The target is the PglD N-terminal domain-containing protein from an unclassified Sphingopyxis. PglD proteins are best known as acetyltransferases that act on sugars in bacterial glycosylation pathways. Its sequence, which may be one domain of a longer protein, is: MRHIIFGNGGHGREVADMLRRRLAASETICFATDGGGGAMFDLPVLDSAELGPDDTIYIAVGSGSAREEIERRLVTMGCRIGSMIASTALVSPFATLGEGALVSDFTMINAAAVVGRQFQCNMYAYVAHDCRIGDFVTFAPAACCNGGVEIGDHAYIGSGALIRQNIRIGRGATVGMGAVVVSDVPDFATVVGNPAGPMRPSCSHG

The binder is a nanobody, a single antibody domain that grips its target mainly through three loops, CDR1, CDR2 and CDR3. The starting sequence, which serves as the first baseline, is: DVQLVESGGGLVQPGGSLRLSCAASESIANSYYWAWYRQGPGEQRELVAVIARDGKADYADSVKGRFTISRDNAKNMVYLLMSNLRPEDTAVYYCNRVNRDPWGQGTQVTVSS

Co-folded model of the target and the binder:
Amino acid sequence: MRHIIFGNGGHGREVADMLRRRLAASETICFATDGGGGAMFDLPVLDSAELGPDDTIYIAVGSGSAREEIERRLVTMGCRIGSMIASTALVSPFATLGEGALVSDFTMINAAAVVGRQFQCNMYAYVAHDCRIGDFVTFAPAACCNGGVEIGDHAYIGSGALIRQNIRIGRGATVGMGAVVVSDVPDFATVVGNPAGPMRPSCSHG
Amino acid sequence: DVQLVESGGGLVQPGGSLRLSCAASESIANSYYWAWYRQGPGEQRELVAVIARDGKADYADSVKGRFTISRDNAKNMVYLLMSNLRPEDTAVYYCNRVNRDPWGQGTQVTVSS
């Protein structure tokens, strides 16, 4: 069985390292990109057109919309979708986690959390108790999602963002790096700052 | 156990159409993907169409433009509309949650020239 990391950028390299710590010596790790070519960590970078039913895929692409398109294409080619849960991640046995998850080092997914498909939980991020996280959601490093939060499909939670308990983050919303979110965020909105609000046009003249 | 029952197959002339149906013993909304596969004589089972929860669909090149997959959560059914059928479409057709046990018995489609 081959384990294929789709994407050989920084996140892909992190996933390769974490997979090496979890997989048996008999299991093969490769990268894949569209077009392929070369090597990363002395592992081949395959053309995605070469993938098939014996391949388990880990999609190391930060955009949730891009992950959705890549996943559907690879499933149509007969590929299997894998989850990578780092050995240092703490995932509650009372949580539910959808297929295709990339759950990195020093993360937590707490009791009664329900998390959808293709979740990316980057290092030091957490999902507190009773959260409901949609499909194709991305947590950048150290994102903090407090209790009872709802997050819609394809939302992006920026590095070091803090989300107050019991609020709703809309579908496709973007929470900026370091934002402190204390109220609901509409679908497709981008919020930044402390307290987080709509991103304002850059206007530097007084 | 999820039980899958395929129906709607039969004997059809080249250029004809058929609509396959798939009934599941549990809600089809529980699965993100539903797919149709086919297996010809002496061949491996191959995916021909897949549909995601949001209705986006993809097709194998051999059937693109001729086959349409759909899912109806209210009727708890997955469908495959096959148009402009060719002799090479002759196979046993199966629905599935994307290569997951269990499989149904399938429904035979025969396109005879």

Residues are numbered sequentially along each chain, not by an antibody scheme. Structures and outcomes here are computed, not measured: whether a change strengthens, weakens or preserves binding is a calculated judgement, and real binding remains unknown.

The site on the target combines a helical face with neighbouring loops and a strand. The helical part offers Glu68, Glu71, Arg72, Val75 and Thr76. Around it lie Arg80 on a strand and Glu99, Arg117, Asp135 and Phe136 on loops. It is a strongly charged surface, with acids and arginines close together and a small nonpolar area at Val75.

In the starting model, the binder's CDR1 tyrosines do much of the work. Tyr32 hydrogen-bonds to Glu68 and rests against Arg117, Asp135 and Phe136, while Tyr33 hydrogen-bonds to Glu71 and lies against Glu71, Arg72 and Arg117. From CDR2, Arg53 forms a salt bridge with Asp135 and Asp58 forms one with Arg72. Two like-charged pairs also sit close together: binder Asp54 near target Glu68, and binder Lys56 near target Arg72. In CDR3, Val98 touches Val75 and Arg100 pairs with Glu99. Leu47, from the framework, lies against Thr76.

## Round 1: V50A

The V50A variant is set against the baseline, and its predicted binding to the target is inferior. Val50, in CDR2, makes only slight contact with target Val75 and Thr76. With alanine, the model no longer gives a dependable view of the interface, so the new contacts cannot be read. Alanine is smaller and less greasy than valine, and a likely reason for the loss is that it fills less of the space near Val75. The baseline keeps Val50.

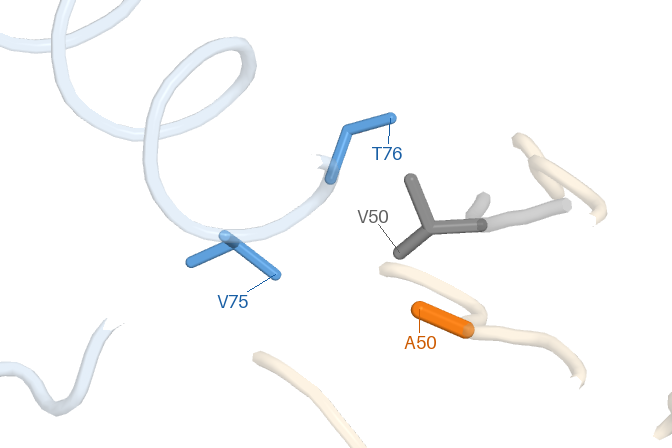
V50A in CDR2, with the old side chain in gray, the new one in orange and target residues Val75 and Thr76 in blue. These views use one predicted model apiece and draw its polar contacts as dashes; only those that persist from model to model count as bonds in the text.

## Round 2: Y33Q

As a result of Y33Q, predicted affinity decreases. Tyr33 in CDR1 hydrogen-bonds to target Glu71 and covers parts of Glu71, Arg72 and Arg117. Glutamine is polar and could in principle still hydrogen-bond, but it has no aromatic ring, and its placement against the target is not modelled reliably. The loss plausibly reflects the missing ring, which gives tyrosine a broad surface to set against its neighbours. Tyr33 stays.

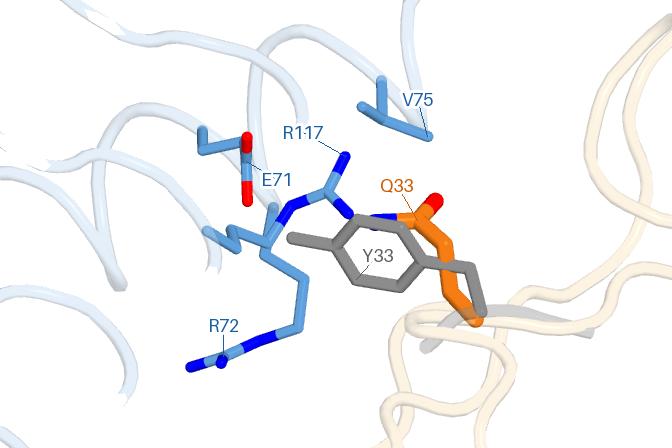
Y33Q laid onto the earlier design's pose, with target residues Glu71, Arg72, Val75 and Arg117.

## Round 3: D58K

With D58K, the binder's predicted hold on the target loosens. Asp58 in CDR2 forms a salt bridge with target Arg72 and also touches Thr76. Lysine reverses the charge, and the variant's pose is too uncertain to show what replaces those contacts. The probable cause is electrostatic: a positive side chain cannot pair with Arg72 and would tend to repel it. The baseline is still the starting design.

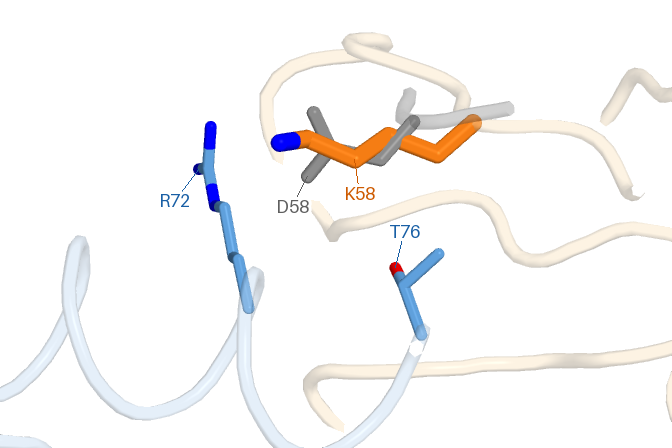
D58K in CDR2, with target residues Arg72 and Thr76.

## Round 4: R53K

Following R53K, the binder–target complex shows improved predicted binding. Arg53 in CDR2 makes a salt bridge with target Asp135, and Lys53 makes the same one. Both side chains are positive, so the change suits the acidic partner as well as before. The listed contacts do not say why lysine should be better than arginine, and the gain is best accepted without a firm explanation. R53K is carried forward, and the baseline now has Lys53.

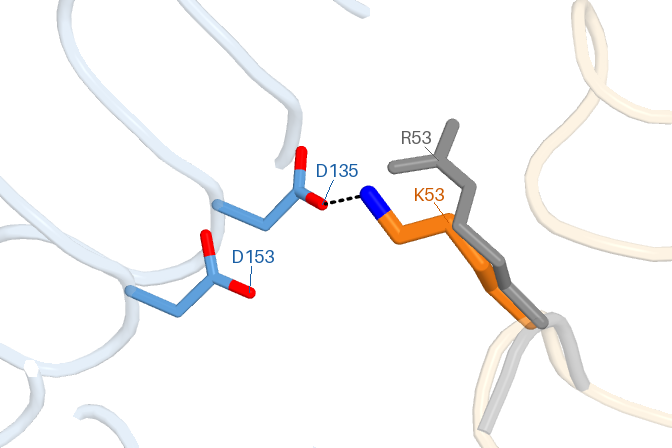
R53K in CDR2, with target residues Asp135 and Asp153.

## Round 5: Y33H

The Y33H variant is a drop; it is predicted to bind the target far worse. The position is again Tyr33, with its hydrogen bond to target Glu71 and its contacts with Glu71, Arg72 and Arg117. Histidine keeps an aromatic ring, but a smaller and more polar one without tyrosine's hydroxyl group, and the model cannot settle how it would sit. Being aromatic is apparently not enough here; the size of tyrosine, its hydroxyl group or both may matter. The baseline keeps Tyr33.

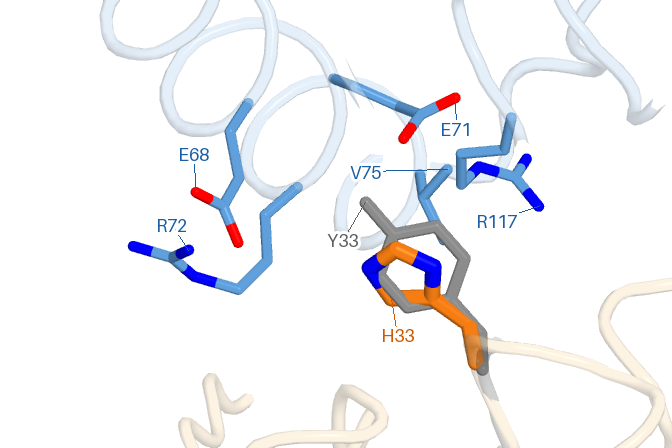
Y33H laid onto the earlier design's pose, with target residues Glu68, Glu71, Arg72, Val75 and Arg117.

## Round 6: K56R

The K56R variant is set against the baseline, and its predicted binding is indistinguishable. Lys56 in CDR2 lies along target Arg72 despite their matching positive charges. Arg56 does the same and adds a salt bridge with target Glu69. Elsewhere, binder Asn99 gains contact with target Arg80, while binder Asp58 loses its contact with Arg72. One reading is that the new salt bridge is offset by that loss and by the positive charges still crowded together. With no advantage shown, Lys56 remains.

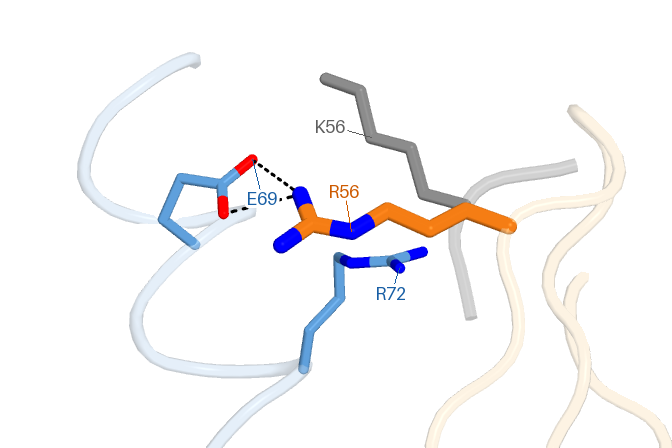
K56R in CDR2, with target residues Glu69 and Arg72.

## Round 7: Y32E

As a result of Y32E, predicted affinity decreases greatly. Tyr32 in CDR1 hydrogen-bonds to target Glu68 and lies against Arg117, Asp135 and Phe136. Glutamate brings a negative charge to a place where two of those four neighbours are acids, and no trustworthy arrangement emerges from the model. Repulsion from Glu68 and Asp135, together with the loss of the aromatic ring, is a reasonable explanation. Arg117 could attract a glutamate, but evidently not by enough to compensate. The baseline keeps Tyr32.

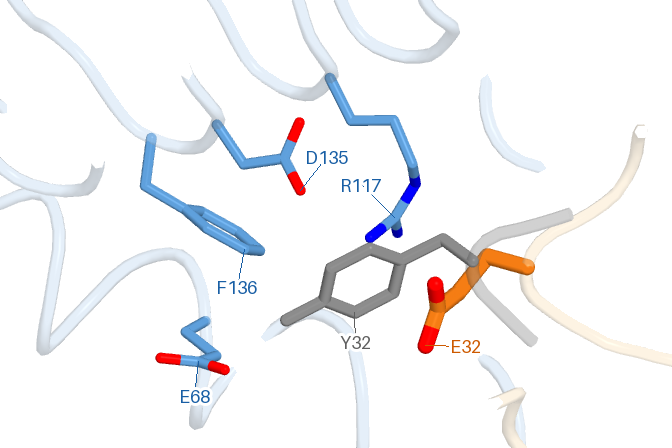
Y32E in CDR1, with target residues Glu68, Arg117, Asp135 and Phe136.

## Round 8: N99Y

With N99Y, the binder's predicted hold on the target loosens. Asn99 in CDR3 has only a marginal contact with target Arg80, so there seems to be room for a larger side chain to do more. Tyrosine is larger and aromatic, yet the model does not place it with any assurance. The contacts therefore offer no explanation for the loss. Asn99 stays in the baseline.

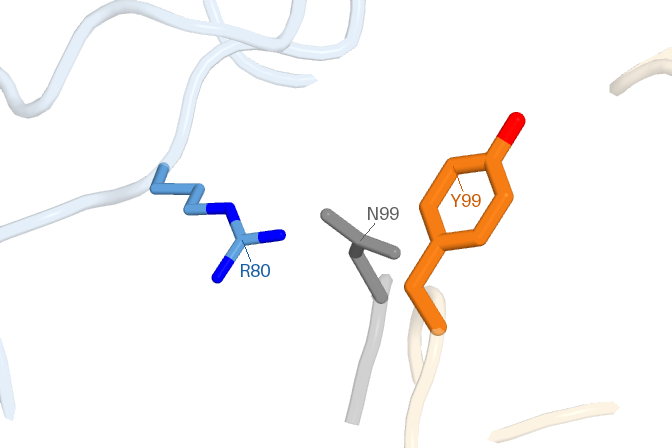
N99Y in CDR3, with target residue Arg80.

## Round 9: N99W

Following N99W, the binder–target complex shows greatly improved predicted binding. The position is the same, and Asn99 again starts with little more than a graze against target Arg80. Trp99 lies against Arg80 and its side chain hydrogen-bonds to the backbone of target Gly78. Tryptophan's large ring system, which can also donate a hydrogen bond, probably lets it use a spot that asparagine leaves almost empty. N99W is carried forward, so the baseline now has Lys53 and Trp99.

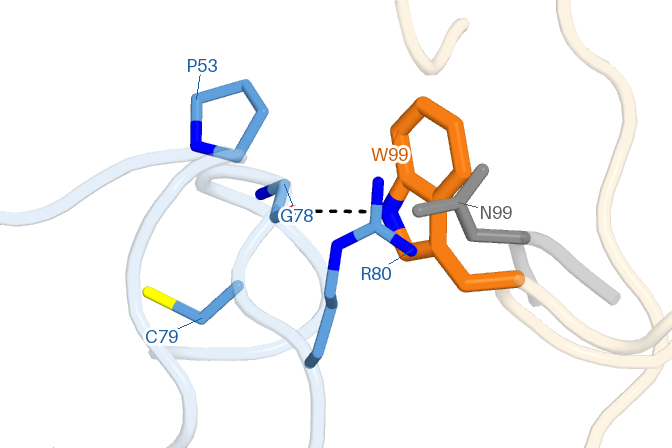
N99W in CDR3, with target residues Pro53, Gly78, Cys79 and Arg80.

## Round 10: Y33S

The Y33S variant is a drop; it is predicted to bind the target far worse. Tyr33 still hydrogen-bonds to target Glu71 and covers Glu71, Arg72 and Arg117 in the new baseline. Serine keeps a hydroxyl group but on a very short side chain, and its position at the interface cannot be modelled with confidence. The likeliest cause is lost bulk: a hydroxyl group without the ring leaves much of the neighbouring surface uncovered. Tyr33 remains.

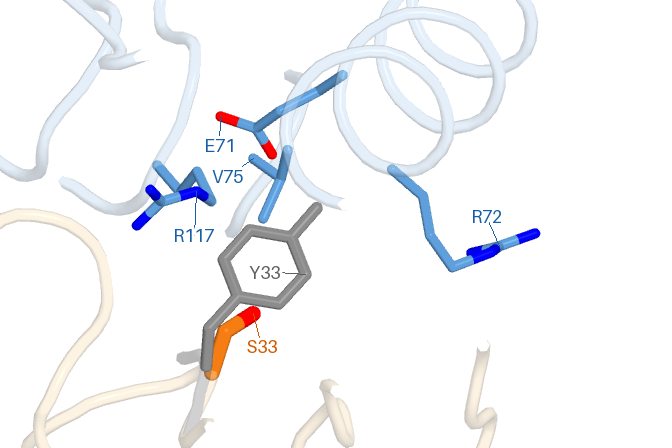
Y33S laid onto the earlier design's pose, with target residues Glu71, Arg72, Val75 and Arg117.

## Round 11: W99I

The W99I variant is set against the baseline, and its predicted binding is far inferior. Trp99 holds target Arg80 and hydrogen-bonds to the backbone of Gly78. Isoleucine is nonpolar but smaller, and its side chain cannot form a hydrogen bond. The model offers no secure pose for it. Losing both the ring and the hydrogen bond is a sufficient likely reason. Trp99 stays.

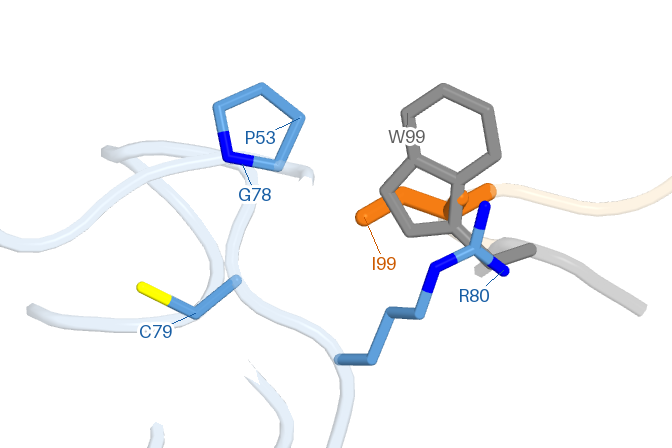
W99I in CDR3, with target residues Pro53, Gly78, Cys79 and Arg80.

## Round 12: R100I

As a result of R100I, predicted affinity increases. Arg100 in CDR3 forms a salt bridge with target Glu99, whereas Ile100 only rests against that residue. Two other contacts disappear as well, binder Val50 with Thr76 and binder Asp58 with Arg72. On contacts alone this looks like a loss, so they do not explain the gain. R100I is carried forward, and the baseline now has Lys53, Trp99 and Ile100.

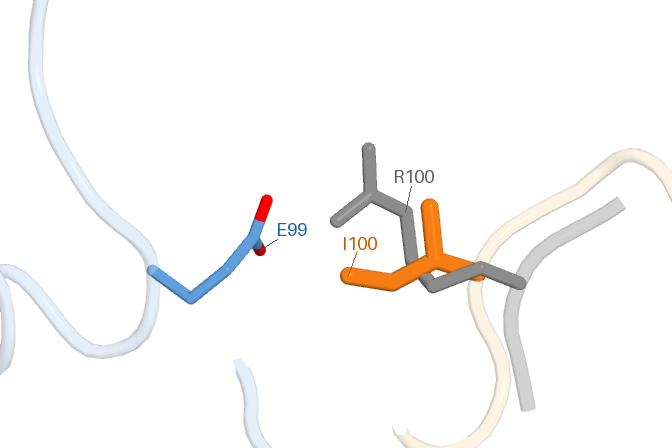
R100I in CDR3, with target residue Glu99.

## Round 13: Y33R

With Y33R, the binder's predicted hold on the target loosens greatly. In this baseline Tyr33 touches target Val75 as well as Glu71, Arg72 and Arg117, and keeps its hydrogen bond to Glu71. Arginine is long and could pair with Glu71, but it is also positive, and the model cannot place it firmly. Repulsion from Arg72 and Arg117 probably outweighs any attraction to the acid. Tyr33 stays.

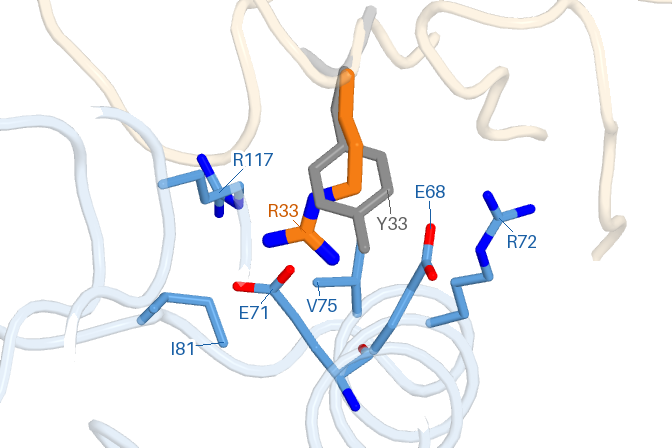
Y33R laid onto the earlier design's pose, with target residues Glu68, Glu71, Arg72, Val75, Ile81 and Arg117.

## Round 14: K53N

Following K53N, the binder–target complex shows severely impaired predicted binding. Lys53 holds target Asp135 through a salt bridge. Asn53 has no lasting contact with the target, and two neighbours lose contacts too: binder Tyr32 with Asp135, and binder Val50 with Val75. Asparagine is shorter and uncharged, so it cannot replace the salt bridge, which probably accounts for much of the loss. The baseline keeps Lys53.

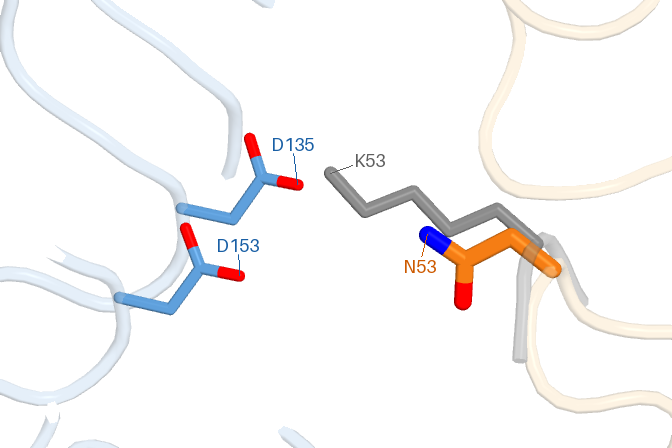
K53N in CDR2, with target residues Asp135 and Asp153.

## Round 15: W99H

The W99H variant is a drop; it is predicted to bind the target far worse. Trp99 again supplies the contact with target Arg80 and the hydrogen bond to the backbone of Gly78. Histidine is aromatic and can hydrogen-bond, but its ring is much smaller, and no convincing pose is found for it. The shortfall in size is the plainest explanation. Trp99 stays.

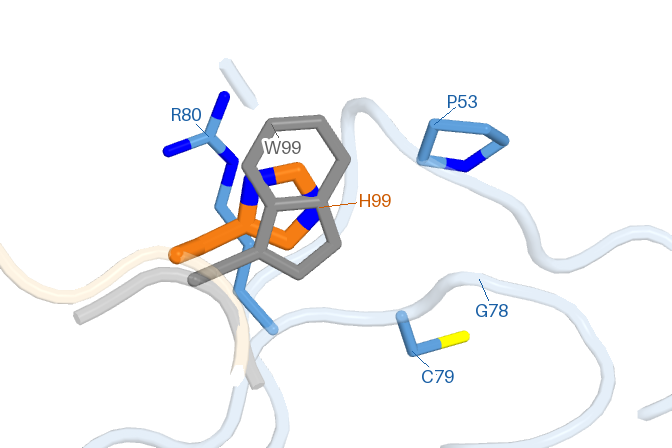
W99H in CDR3, with target residues Pro53, Gly78, Cys79 and Arg80.

## The final design

The best design overall is the baseline left after the last round. It carries R53K, N99W and R100I, and is predicted to bind far better than the starting design. Its sequence is: DVQLVESGGGLVQPGGSLRLSCAASESIANSYYWAWYRQGPGEQRELVAVIAKDGKADYADSVKGRFTISRDNAKNMVYLLMSNLRPEDTAVYYCNRVWIDPWGQGTQVTVSS

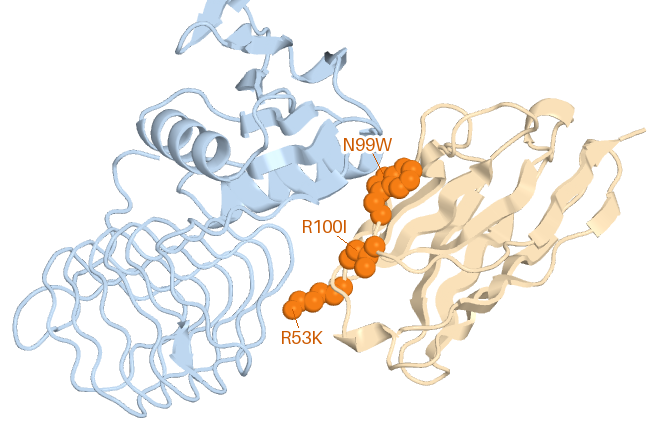
The whole final complex, with the target in pale blue, the binder in pale orange and the side chains that differ from the start as orange spheres.

## What this target wants from a binder

The predictions favor a binder that meets the helical face with tyrosines. At position 33, glutamine, histidine, serine and arginine all fall short of tyrosine, which suggests that the full ring and its hydroxyl group are needed together beside Glu71, Arg72 and Arg117. At position 32, tyrosine is favored over glutamate, so a negative charge near Glu68 and Asp135 is best avoided.

Position 53 wants a positive charge facing Asp135. Lysine is preferred to arginine for reasons the contacts do not reveal, and uncharged asparagine does badly. Position 58 favors aspartate over lysine near Arg72, although its contact with that arginine is absent from the final model. Position 56 tolerates either lysine or arginine. Position 50 prefers valine to the smaller alanine.

Position 99 wants tryptophan, which reaches Arg80 and the backbone of Gly78. Asparagine, tyrosine, isoleucine and histidine all do less well, so neither an aromatic ring nor a greasy side chain is enough by itself. At position 100, isoleucine is favored over arginine even though a salt bridge to Glu99 is given up, a reminder that counting charged pairs does not always predict the outcome.